A nanobody against a Hemiselmis stress-response A/B barrel protein

The starting design is a 125-residue nanobody that sets its CDR3 against a helical surface and an adjoining loop of the target, a stress-response A/B barrel domain-containing protein from Hemiselmis. All structures here are modeled, and every statement about binding is a prediction from those models rather than a measurement.

Target sequence: MPVKHIVLFKFKADAGDDKISAVKDGLLALKPSLPGILDMSFGATFMHDRAQGYTHALVVDLKDKDALTEYAGNADHVAVITNHIKPNLDAPPLAMDYEF

Starting nanobody: QVQLVESGGGLVQAGGSLRLACIASGRTDSLGAMAWFRQAPGKEREFVAAISLSLGVTYYGESVKGRFTISRDNAKNTVYLQMNRLKPEDTAVYFCAADWFPYGVKMKPEDADFWGQGTQVTVSS

Backbone model:
């Protein structure tokens, strides 16, 4: 069964547009290298009132739960986390996963 | 905030066993992975084992593979390190570490968001 992987990020207020663009570019570059990724999107919220301080969302459609495990452990994905995401985060990310 | 507390260290003879526990408290629902590192005197901190809390996938350092087993409790806020066939070379302070992201690979020290204070394991020859 396909999986919807959803991650909400609270980036630091002083994280510049170039830093956030590096996150987006690094995440979207994973799609051609990981055949279990069916689709990906990443973007800033335009509705702040109910966002509880979260600033951006990543949505990944994955072929199945095994593809989620492969995605989570992928070295390029981990490099994006350590080099681009974590240095700019203000709080732990919020993640949800469901089958569809 | 997450706090990590290690327990179970001590003195043991070569060939013996010990079981370490690391209890996470605070905002533990934000944790993706937990790991054990160790540091012998005068050495760099060495990766021992890691577990993805949500995925259950485990990873081991080469020097402990086949001898050590990492596991988690049902609540996913406690991890254990079962250490069998201990050698004098395993003597170190063992540190629990935790990370926000559920890695499927060996955790590096710089990846850890939280650290415990450590527990001493001494293996006598």
């Amino acid at each position: 069964m396909p999986v919807k992987h959803i991650v909400l990020f609270k980036f630091k207020a002083d994280a510049g547009d170039d830093k956030i663009s590096a996150v987006k570019d690094g995440l979207l570059a994973l799609k051609p290298s990981l055949p279990g990724i069916l689709d990906m999107s990443f973007g800033a919220t335009f509705m702040h009132d109910r966002a509880q301080g979260y600033t951006h969302a990543l949505v990944v459609d994955l072929k199945d739960k095994d593809a989620l495990t492969e995605y989570a452990g992928n070295a390029d994905h981990v490099a994006v986390i350590t080099n681009h995401i974590k240095p700019n985060l203000d709080a732990p990310p919020l993640a949800m996963d469901y089958e569809f | 905030q997450v706090q990590l507390v290690e327990s179970g260290g001590g003195l043991v003879q070569a060939g013996g066993s010990l079981r370490l526990a690391c209890i996470a408290s605070g905002r533990t629902d934000s944790l993706g992975a937990m790991a054990w590192f160790r540091q012998a005197p005068g050495k760099e901190r060495e990766f021992v084992a890691a577990i993805s809390l949500s995925l259950g996938v485990t990873y081991y350092g080469e020097s402990v593979k086949g001898r050590f087993t990492i596991s988690r409790d049902n609540a996913k806020n406690t991890v254990y390190l079962q250490m069998n066939r201990l050698k004098p070379e395993d003597t170190a302070v063992y540190f629990c570490a935790a990370d926000w992201f559920p890695y499927g690979v060996k955790m590096k020290p710089e990846d850890a968001d939280f650290w415990g204070q450590g527990t001493q394991v001494t293996v006598s020859s």

Numbering runs sequentially along each chain, without an antibody scheme. In the binder's CDR3, Trp100 covers target Leu89, Ala91, Pro92 and Pro93, while Phe101 lies among target Ile81, Ile85, Lys86, Leu89 and Pro93. Binder Tyr103 rests on target Ile81, and binder Val105 on target Gly73 and Val78. Target Lys86 is the polar focus, forming salt bridges with binder Asp99 and Asp113 and a hydrogen bond with the backbone of binder Asp111. From CDR1, Ser30 meets target Pro92. All mutations are in the binder, and each design is compared with the template, meaning the best design so far.

The pair p.Gly104Ser + p.Asp113Glu gives a predicted gain. Gly104 only grazes target Ala72 and Gly73, whereas serine adds a small hydroxyl that hydrogen-bonds to the backbone of target Thr69 and Gly73. Glu113 gives up the aspartate's salt bridge to target Lys86. Serine therefore seems the likelier source of the gain, though the pair does not isolate it. Both mutations enter the template.

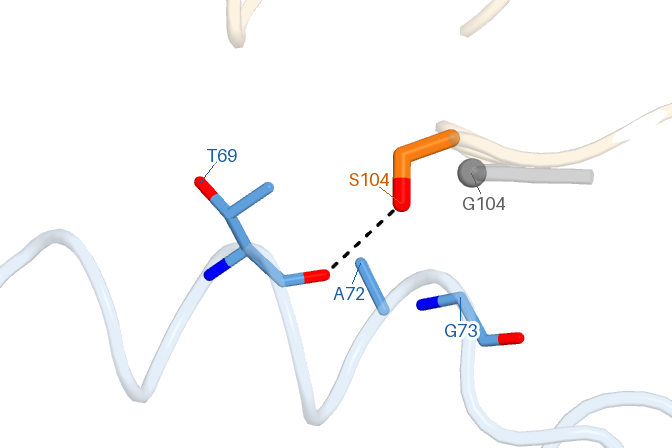
The p.Gly104Ser site with target Thr69, Ala72 and Gly73, showing the old side chain in gray, the new one in orange and target residues in blue. Here and below, any dashes link polar atoms that lie close in one sampled model; a bond that most other predictions lack is treated as absent in the text.

In CDR2, p.Leu55Gln is expected to reduce affinity. Leucine lies against target Leu68, and with glutamine the model finds no reliable placement. A polar amide is probably a poor substitute in this hydrophobic contact. The template keeps Leu55.

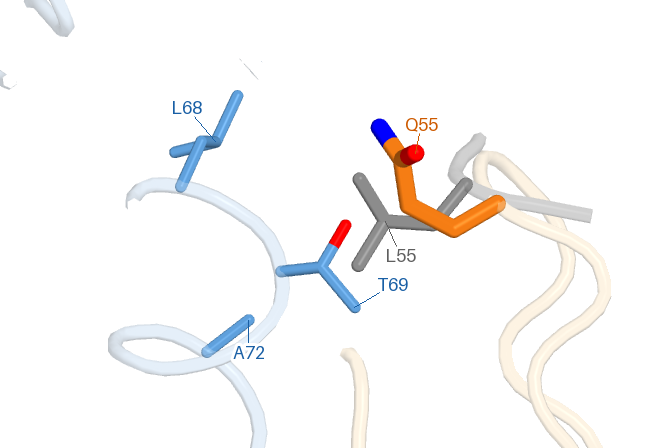
The p.Leu55Gln site with target Leu68, Thr69 and Ala72.

Combining p.Val57Tyr + p.Asp99Gln brings a large predicted loss. In the template, Val57 of CDR2 brushes target Thr69 and Asp99 pairs with target Lys86. The new complex is too uncertain to read, so the added bulk at 57 cannot be separated from the change to a neutral amide at 99. Neither is kept.

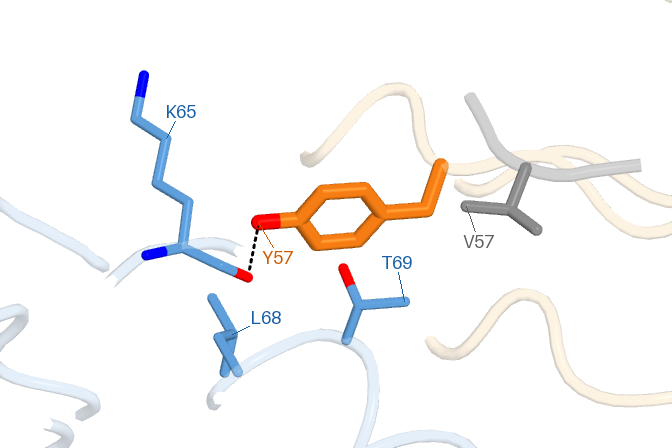
The p.Val57Tyr site with target Lys65, Leu68 and Thr69.

With p.Val105Arg, the design outperforms the template in silico. Valine sits against target Gly73, while arginine lies on target Val78, plausibly using the long hydrocarbon part of its side chain, since no salt bridge appears. Elsewhere, binder Arg27 meets target Pro92, binder Tyr103 hydrogen-bonds to target Lys86, and binder Ser104 settles onto target Thr69, although binder Asp111 loses a hydrogen bond to target Thr82. The benefit may be spread over these adjustments. Arg105 is carried forward.

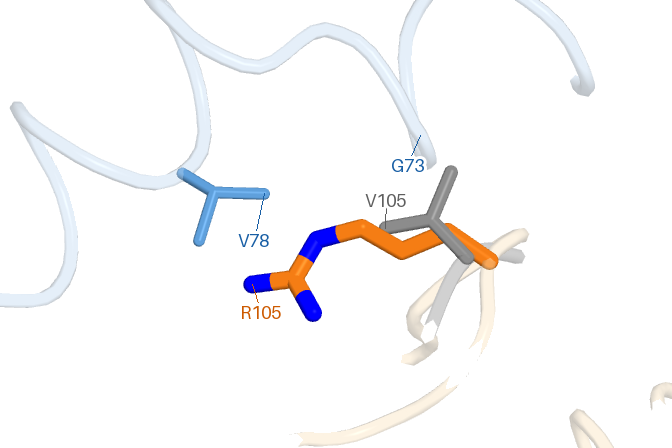
The p.Val105Arg site with target Gly73 and Val78.

The mutation p.Tyr103Asp is expected to reduce affinity sharply. Tyrosine spans target Val78 and Lys86, offering both a ring and a hydrogen bond. The short aspartate reaches neither and only skims target Ala72 and Gly73. Binder Ser104 also loses its hold on target Thr69, and binder Arg27 leaves target Pro92, suggesting a disturbance beyond the mutated site. Tyr103 stays.

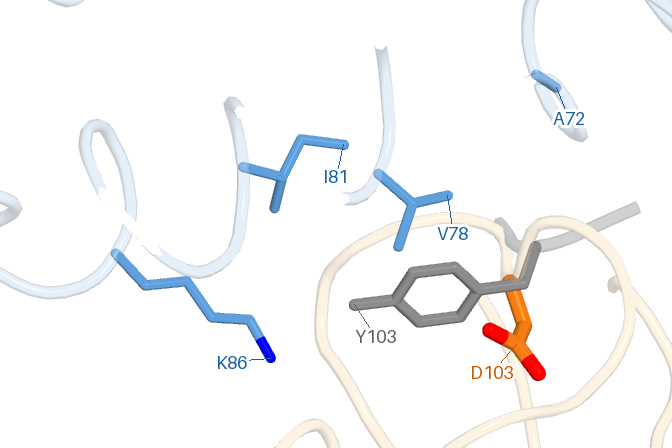
The p.Tyr103Asp site with target Ala72, Val78, Ile81 and Lys86.

A design with p.Pro102Glu + p.Glu113Asp underperforms badly in silico. Asp113 restores the salt bridge to target Lys86, and Glu102, like proline, hardly meets target Ala72. Binder Trp100 and Phe101 gain hydrophobic contacts, but the hydrogen bonds from binder Tyr103 to target Lys86 and from the binder's Ser104 backbone to target Ala72 disappear. Replacing a rigid proline with an acid may be the cost, though the pair leaves that open. Both mutations are dropped.

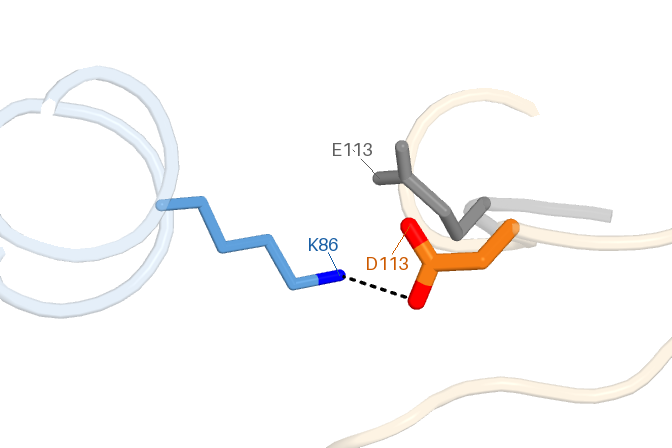
The p.Glu113Asp site with target Lys86.

For p.Ser104Asp + p.Asp111Trp, the predicted loss is large. Trp111 keeps the backbone hydrogen bond to target Lys86 and adds contact with target Val78 and Thr82. Asp104, however, loses serine's hydrogen bonds to target Thr69 and Ala72, while binder Arg27 and Leu55 come away from target Pro92 and Leu68, respectively. A carboxylate cannot donate a hydrogen bond to a backbone carbonyl as serine can, which may outweigh the added packing. The template stands.

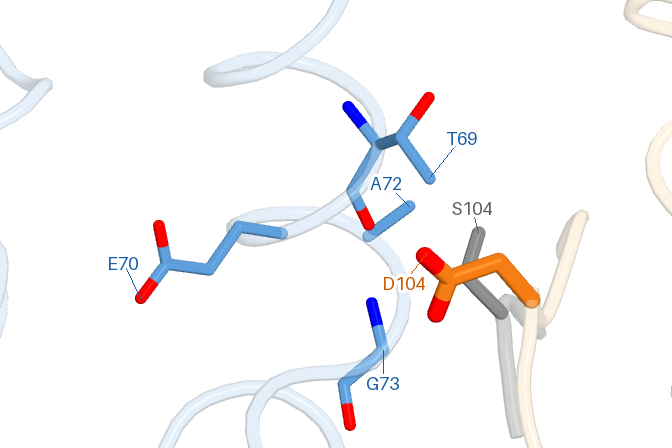
The p.Ser104Asp site with target Thr69, Glu70, Ala72 and Gly73.

Together, p.Leu55Thr + p.Ser104Thr are expected to reduce affinity greatly. No dependable pose shows what becomes of leucine's contact with target Leu68 or serine's bonds to target Thr69 and Ala72. Threonine shortens the hydrophobic reach at 55 and adds a branch at 104, and either could matter. Neither is adopted.

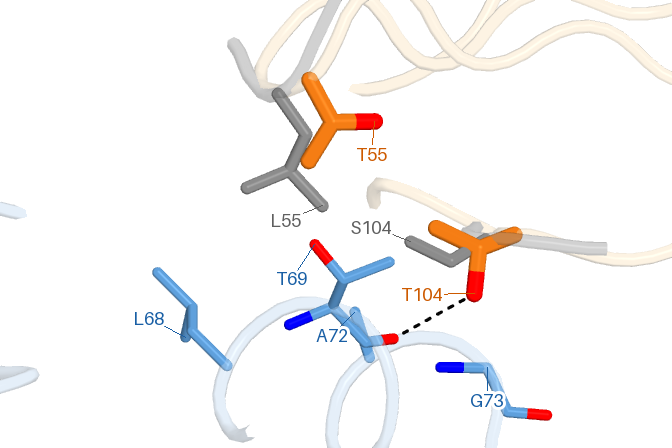
The p.Leu55Thr + p.Ser104Thr sites with target Leu68, Thr69, Ala72 and Gly73.

The combination p.Leu55Ala + p.Pro102Tyr produces a large predicted loss. It trims the side chain that meets target Leu68 and puts a bulky ring where proline lightly touches target Ala72. The resulting placement is uncertain, so contacts cannot explain the outcome. The template is unchanged.

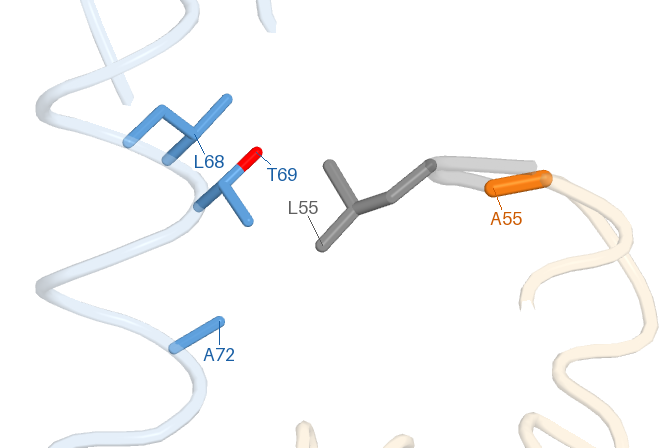
The p.Leu55Ala site with target Leu68, Thr69 and Ala72.

On its own, p.Pro102Lys underperforms by a wide margin in silico. Lysine forms a new salt bridge with target Asp97, yet binder Tyr103 loses its hydrogen bond to target Lys86, and binder Ser104 its backbone bond to target Ala72. Proline may help shape the loop despite making little contact, and this charge pair apparently does not compensate for its removal. Lysine is not retained.

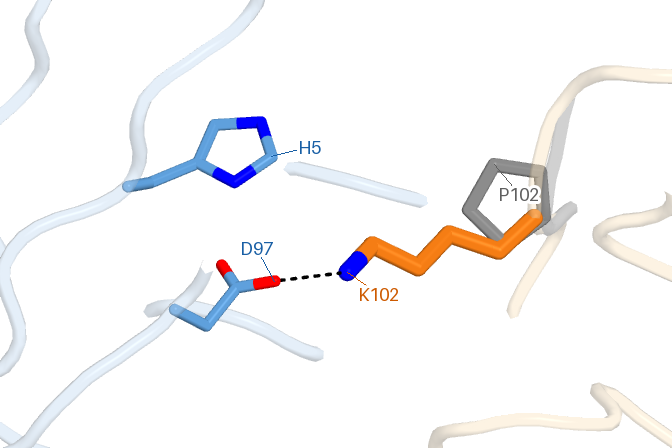
The p.Pro102Lys site with target His5 and Asp97.

Pairing p.Trp100Ser + p.Tyr103Phe leads to a large predicted loss. Serine leaves only a glancing contact where tryptophan covers target Pro92. Phe103 lies on target Val78 and Ile81 but lacks the hydroxyl to bond with target Lys86. Binder Arg27 also leaves target Pro92, and binder Ser104 loses its backbone bond to target Ala72. Both mutations remove something plausibly useful, and neither is kept.

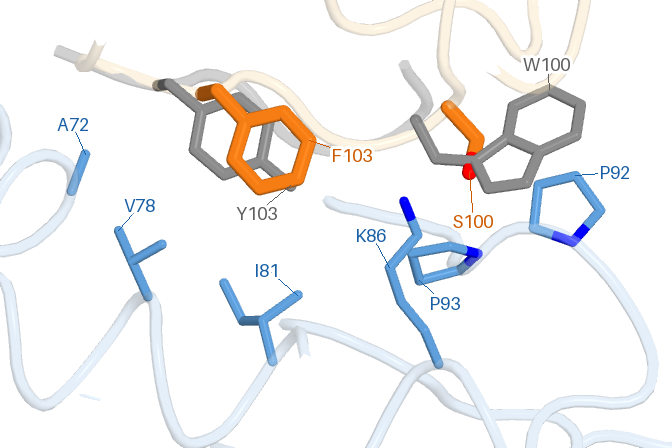
The p.Trp100Ser + p.Tyr103Phe sites with target Val78, Ile81, Lys86, Pro92 and Pro93.

The single mutation p.Phe101Trp is expected to reduce affinity substantially. Tryptophan retains phenylalanine's contacts with target Ile81, Lys86 and Pro93 and trades target Leu89 for Ile85, while the backbone bond between binder Ser104 and target Ala72 is lost. These modest changes do not fully explain the result, though the larger ring may shift the loop. Phe101 remains.

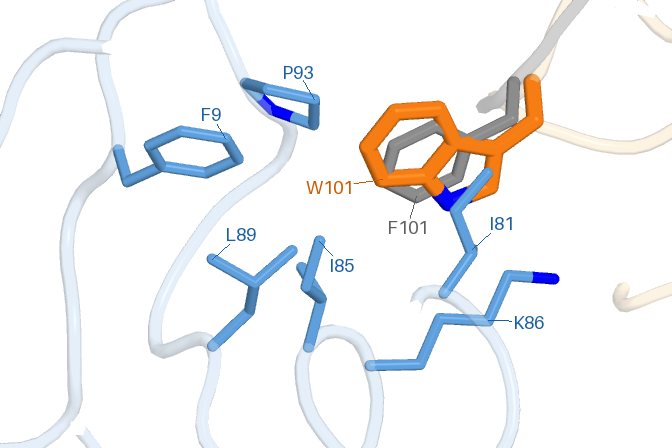
The p.Phe101Trp site with target Phe9, Ile81, Ile85, Lys86, Leu89 and Pro93.

With p.Tyr103Met + p.Ser104Ile, the design strongly underperforms in silico. Methionine still meets target Val78 but makes no hydrogen bond to target Lys86. Isoleucine rests on target Gly73 without serine's bonds to target Thr69 and Ala72. Binder Arg105 picks up target Ala75 as binder Arg27 leaves target Pro92. Nonpolar contact seems a poor exchange for these hydrogen bonds, and the template stands.

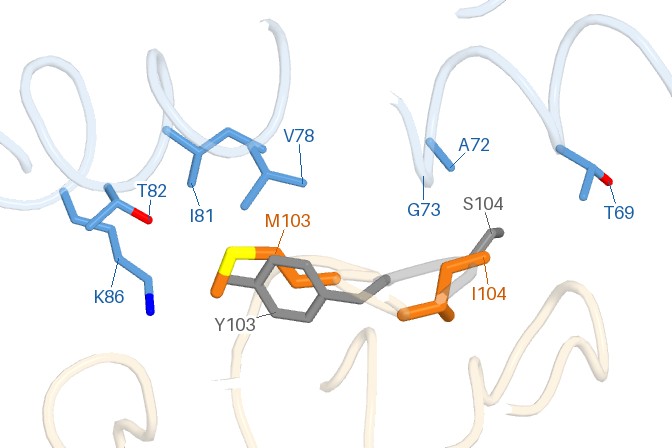
The p.Tyr103Met + p.Ser104Ile sites with target Thr69, Ala72, Gly73, Val78 and Lys86.

At the same positions, p.Tyr103Leu + p.Ser104Asn gives a large predicted loss. Leucine keeps the contact with target Val78 but cannot bond to target Lys86. Asparagine preserves the hydrogen bond to target Thr69 and lies against target Ala72, though without the backbone bond there. Binder Arg105 gains target Gly73, and binder Arg27 loses target Pro92. A partial copy of the polar network appears insufficient, and both mutations are set aside.

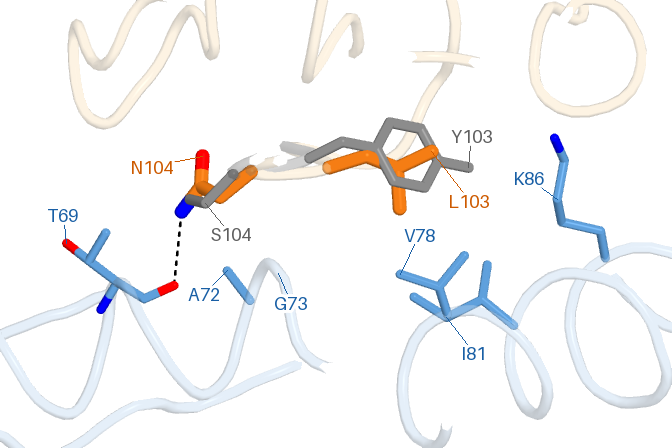
The p.Tyr103Leu + p.Ser104Asn sites with target Thr69, Ala72, Val78 and Lys86.

The pair p.Phe101Leu + p.Ser104Ile is expected to reduce affinity markedly. It removes both the aromatic ring lying among target Ile81, Leu89 and Pro93 and the hydroxyl that bonds to target Thr69. The model settles on no trustworthy arrangement, so each mutation's share is unknown. Neither goes forward.

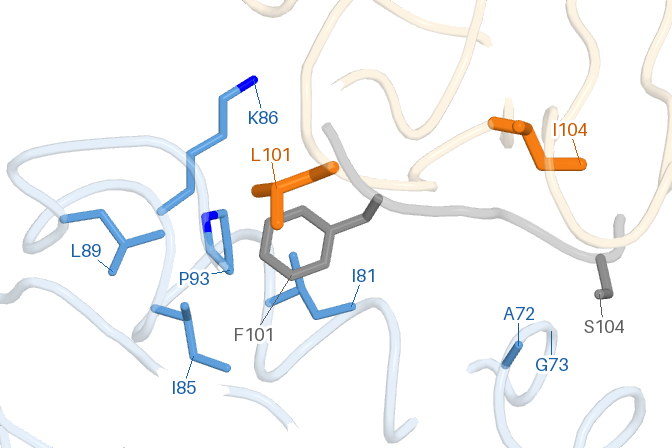
The p.Phe101Leu + p.Ser104Ile sites with target Ala72, Gly73, Ile81, Leu89 and Pro93.

Combining p.Ser30Thr + p.Pro102Arg brings a predicted gain. Thr30 meets target Pro92 as serine does. Arg102 forms a salt bridge with target Asp97 and also hydrogen-bonds to target His5, a contact that lysine does not make. Binder Trp100 gains target Leu89 and binder Glu113 pairs with target Lys86, while binder Arg27 leaves target Pro92 and binder Tyr103 loses its bond to target Lys86. Arginine's broad guanidinium group may repay the loss of proline by engaging both strand residues, though Thr30 could also contribute. Both join the template.

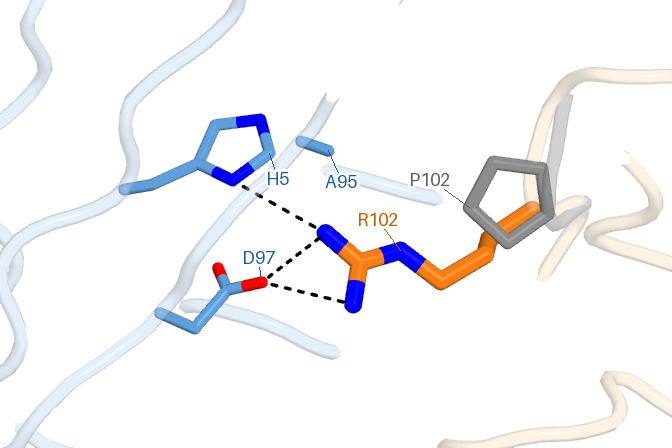
The p.Pro102Arg site with target His5, Ala95 and Asp97.

In CDR1, p.Thr30Asp causes a large predicted loss. Both side chains lie against target Pro92, so the contacts do not explain it. One possibility is that a charged group is costly beside this nonpolar ring, where neutral serine and threonine are tolerated. Thr30 stays.

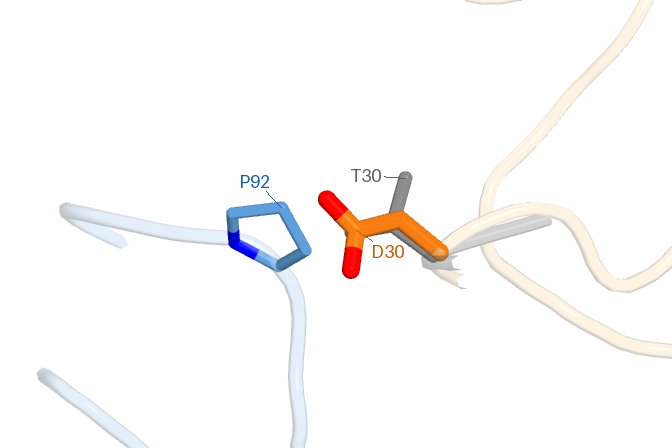
The p.Thr30Asp site with target Pro92.

A design carrying p.Arg102Lys + p.Ser104Pro underperforms severely in silico. Lysine holds the salt bridge to target Asp97 but loses the hydrogen bond to target His5. Proline has neither a hydroxyl nor a backbone NH, and makes no lasting contact where serine engages target Thr69 and Ala72. Either change could be responsible, and neither is kept.

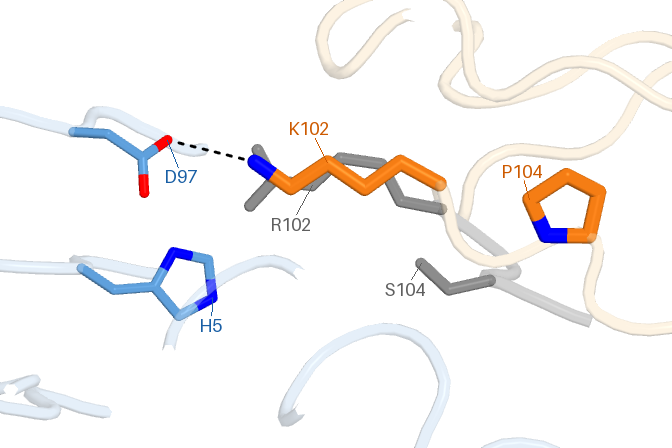
The p.Arg102Lys + p.Ser104Pro sites with target His5 and Asp97, the old binder superimposed on the new pose.

The mutation p.Asp99Ser is expected to enhance affinity. Serine gives up the salt bridge to target Lys86 and scarcely reaches it, while binder Tyr103 regains its hydrogen bond to that lysine. With binder Glu113 already supplying a countercharge, the acid at 99 may be dispensable, and a small neutral residue may let the tyrosine engage. Ser99 is carried forward.

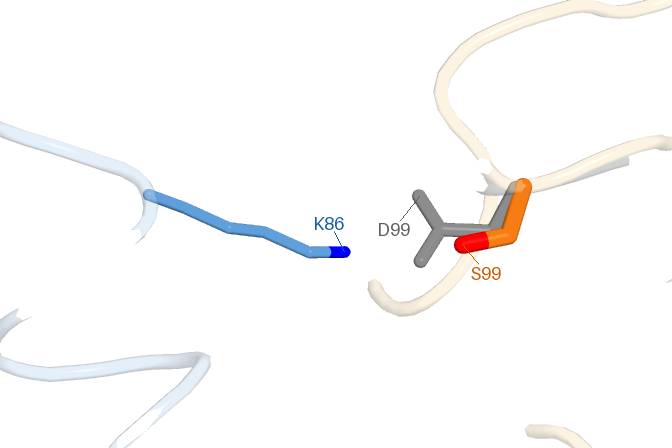
The p.Asp99Ser site with target Lys86.

The best design overall carries p.Ser30Thr + p.Asp99Ser + p.Pro102Arg + p.Gly104Ser + p.Val105Arg + p.Asp113Glu. It far outperforms the starting nanobody in silico, and its interface is modeled with confidence.

Final nanobody: QVQLVESGGGLVQAGGSLRLACIASGRTDTLGAMAWFRQAPGKEREFVAAISLSLGVTYYGESVKGRFTISRDNAKNTVYLQMNRLKPEDTAVYFCAASWFRYSRKMKPEDAEFWGQGTQVTVSS

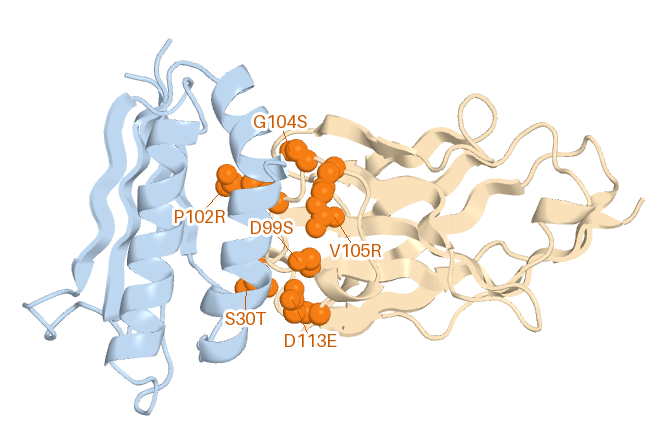
The whole final complex, with the target in pale blue, the binder in pale orange and side chains that differ from the start as orange spheres.

Against this target, the predictions favor a CDR3 with an aromatic center and closely fitted polar contacts around it. Binder Trp100 covers the target loop from Leu89 to Pro93, and binder Phe101 fits beside target Ile81 and Ile85, where tryptophan does much worse. Binder position 103 favors tyrosine, with a ring for target Val78 and a hydroxyl for target Lys86. Binder position 104 favors a small hydrogen-bond donor, serine, against target Thr69 and Ala72, although every change there comes with a second mutation.

Around that center, the models favor arginine at binder 102 to reach target Asp97, arginine at binder 105 to lie on target Val78, leucine at binder 55 for target Leu68, and a small neutral residue at binder 30 beside target Pro92. Target Lys86 is best served by the binder's Tyr103, Glu113 and Asp111 backbone, with serine at 99. The predictions argue against aspartate at binder 30 or 103, glutamine at 55 and, less directly, bulk or charge at 104. They also caution against valuing a salt bridge for its own sake, since a design can gain one and underperform, or surrender one and improve.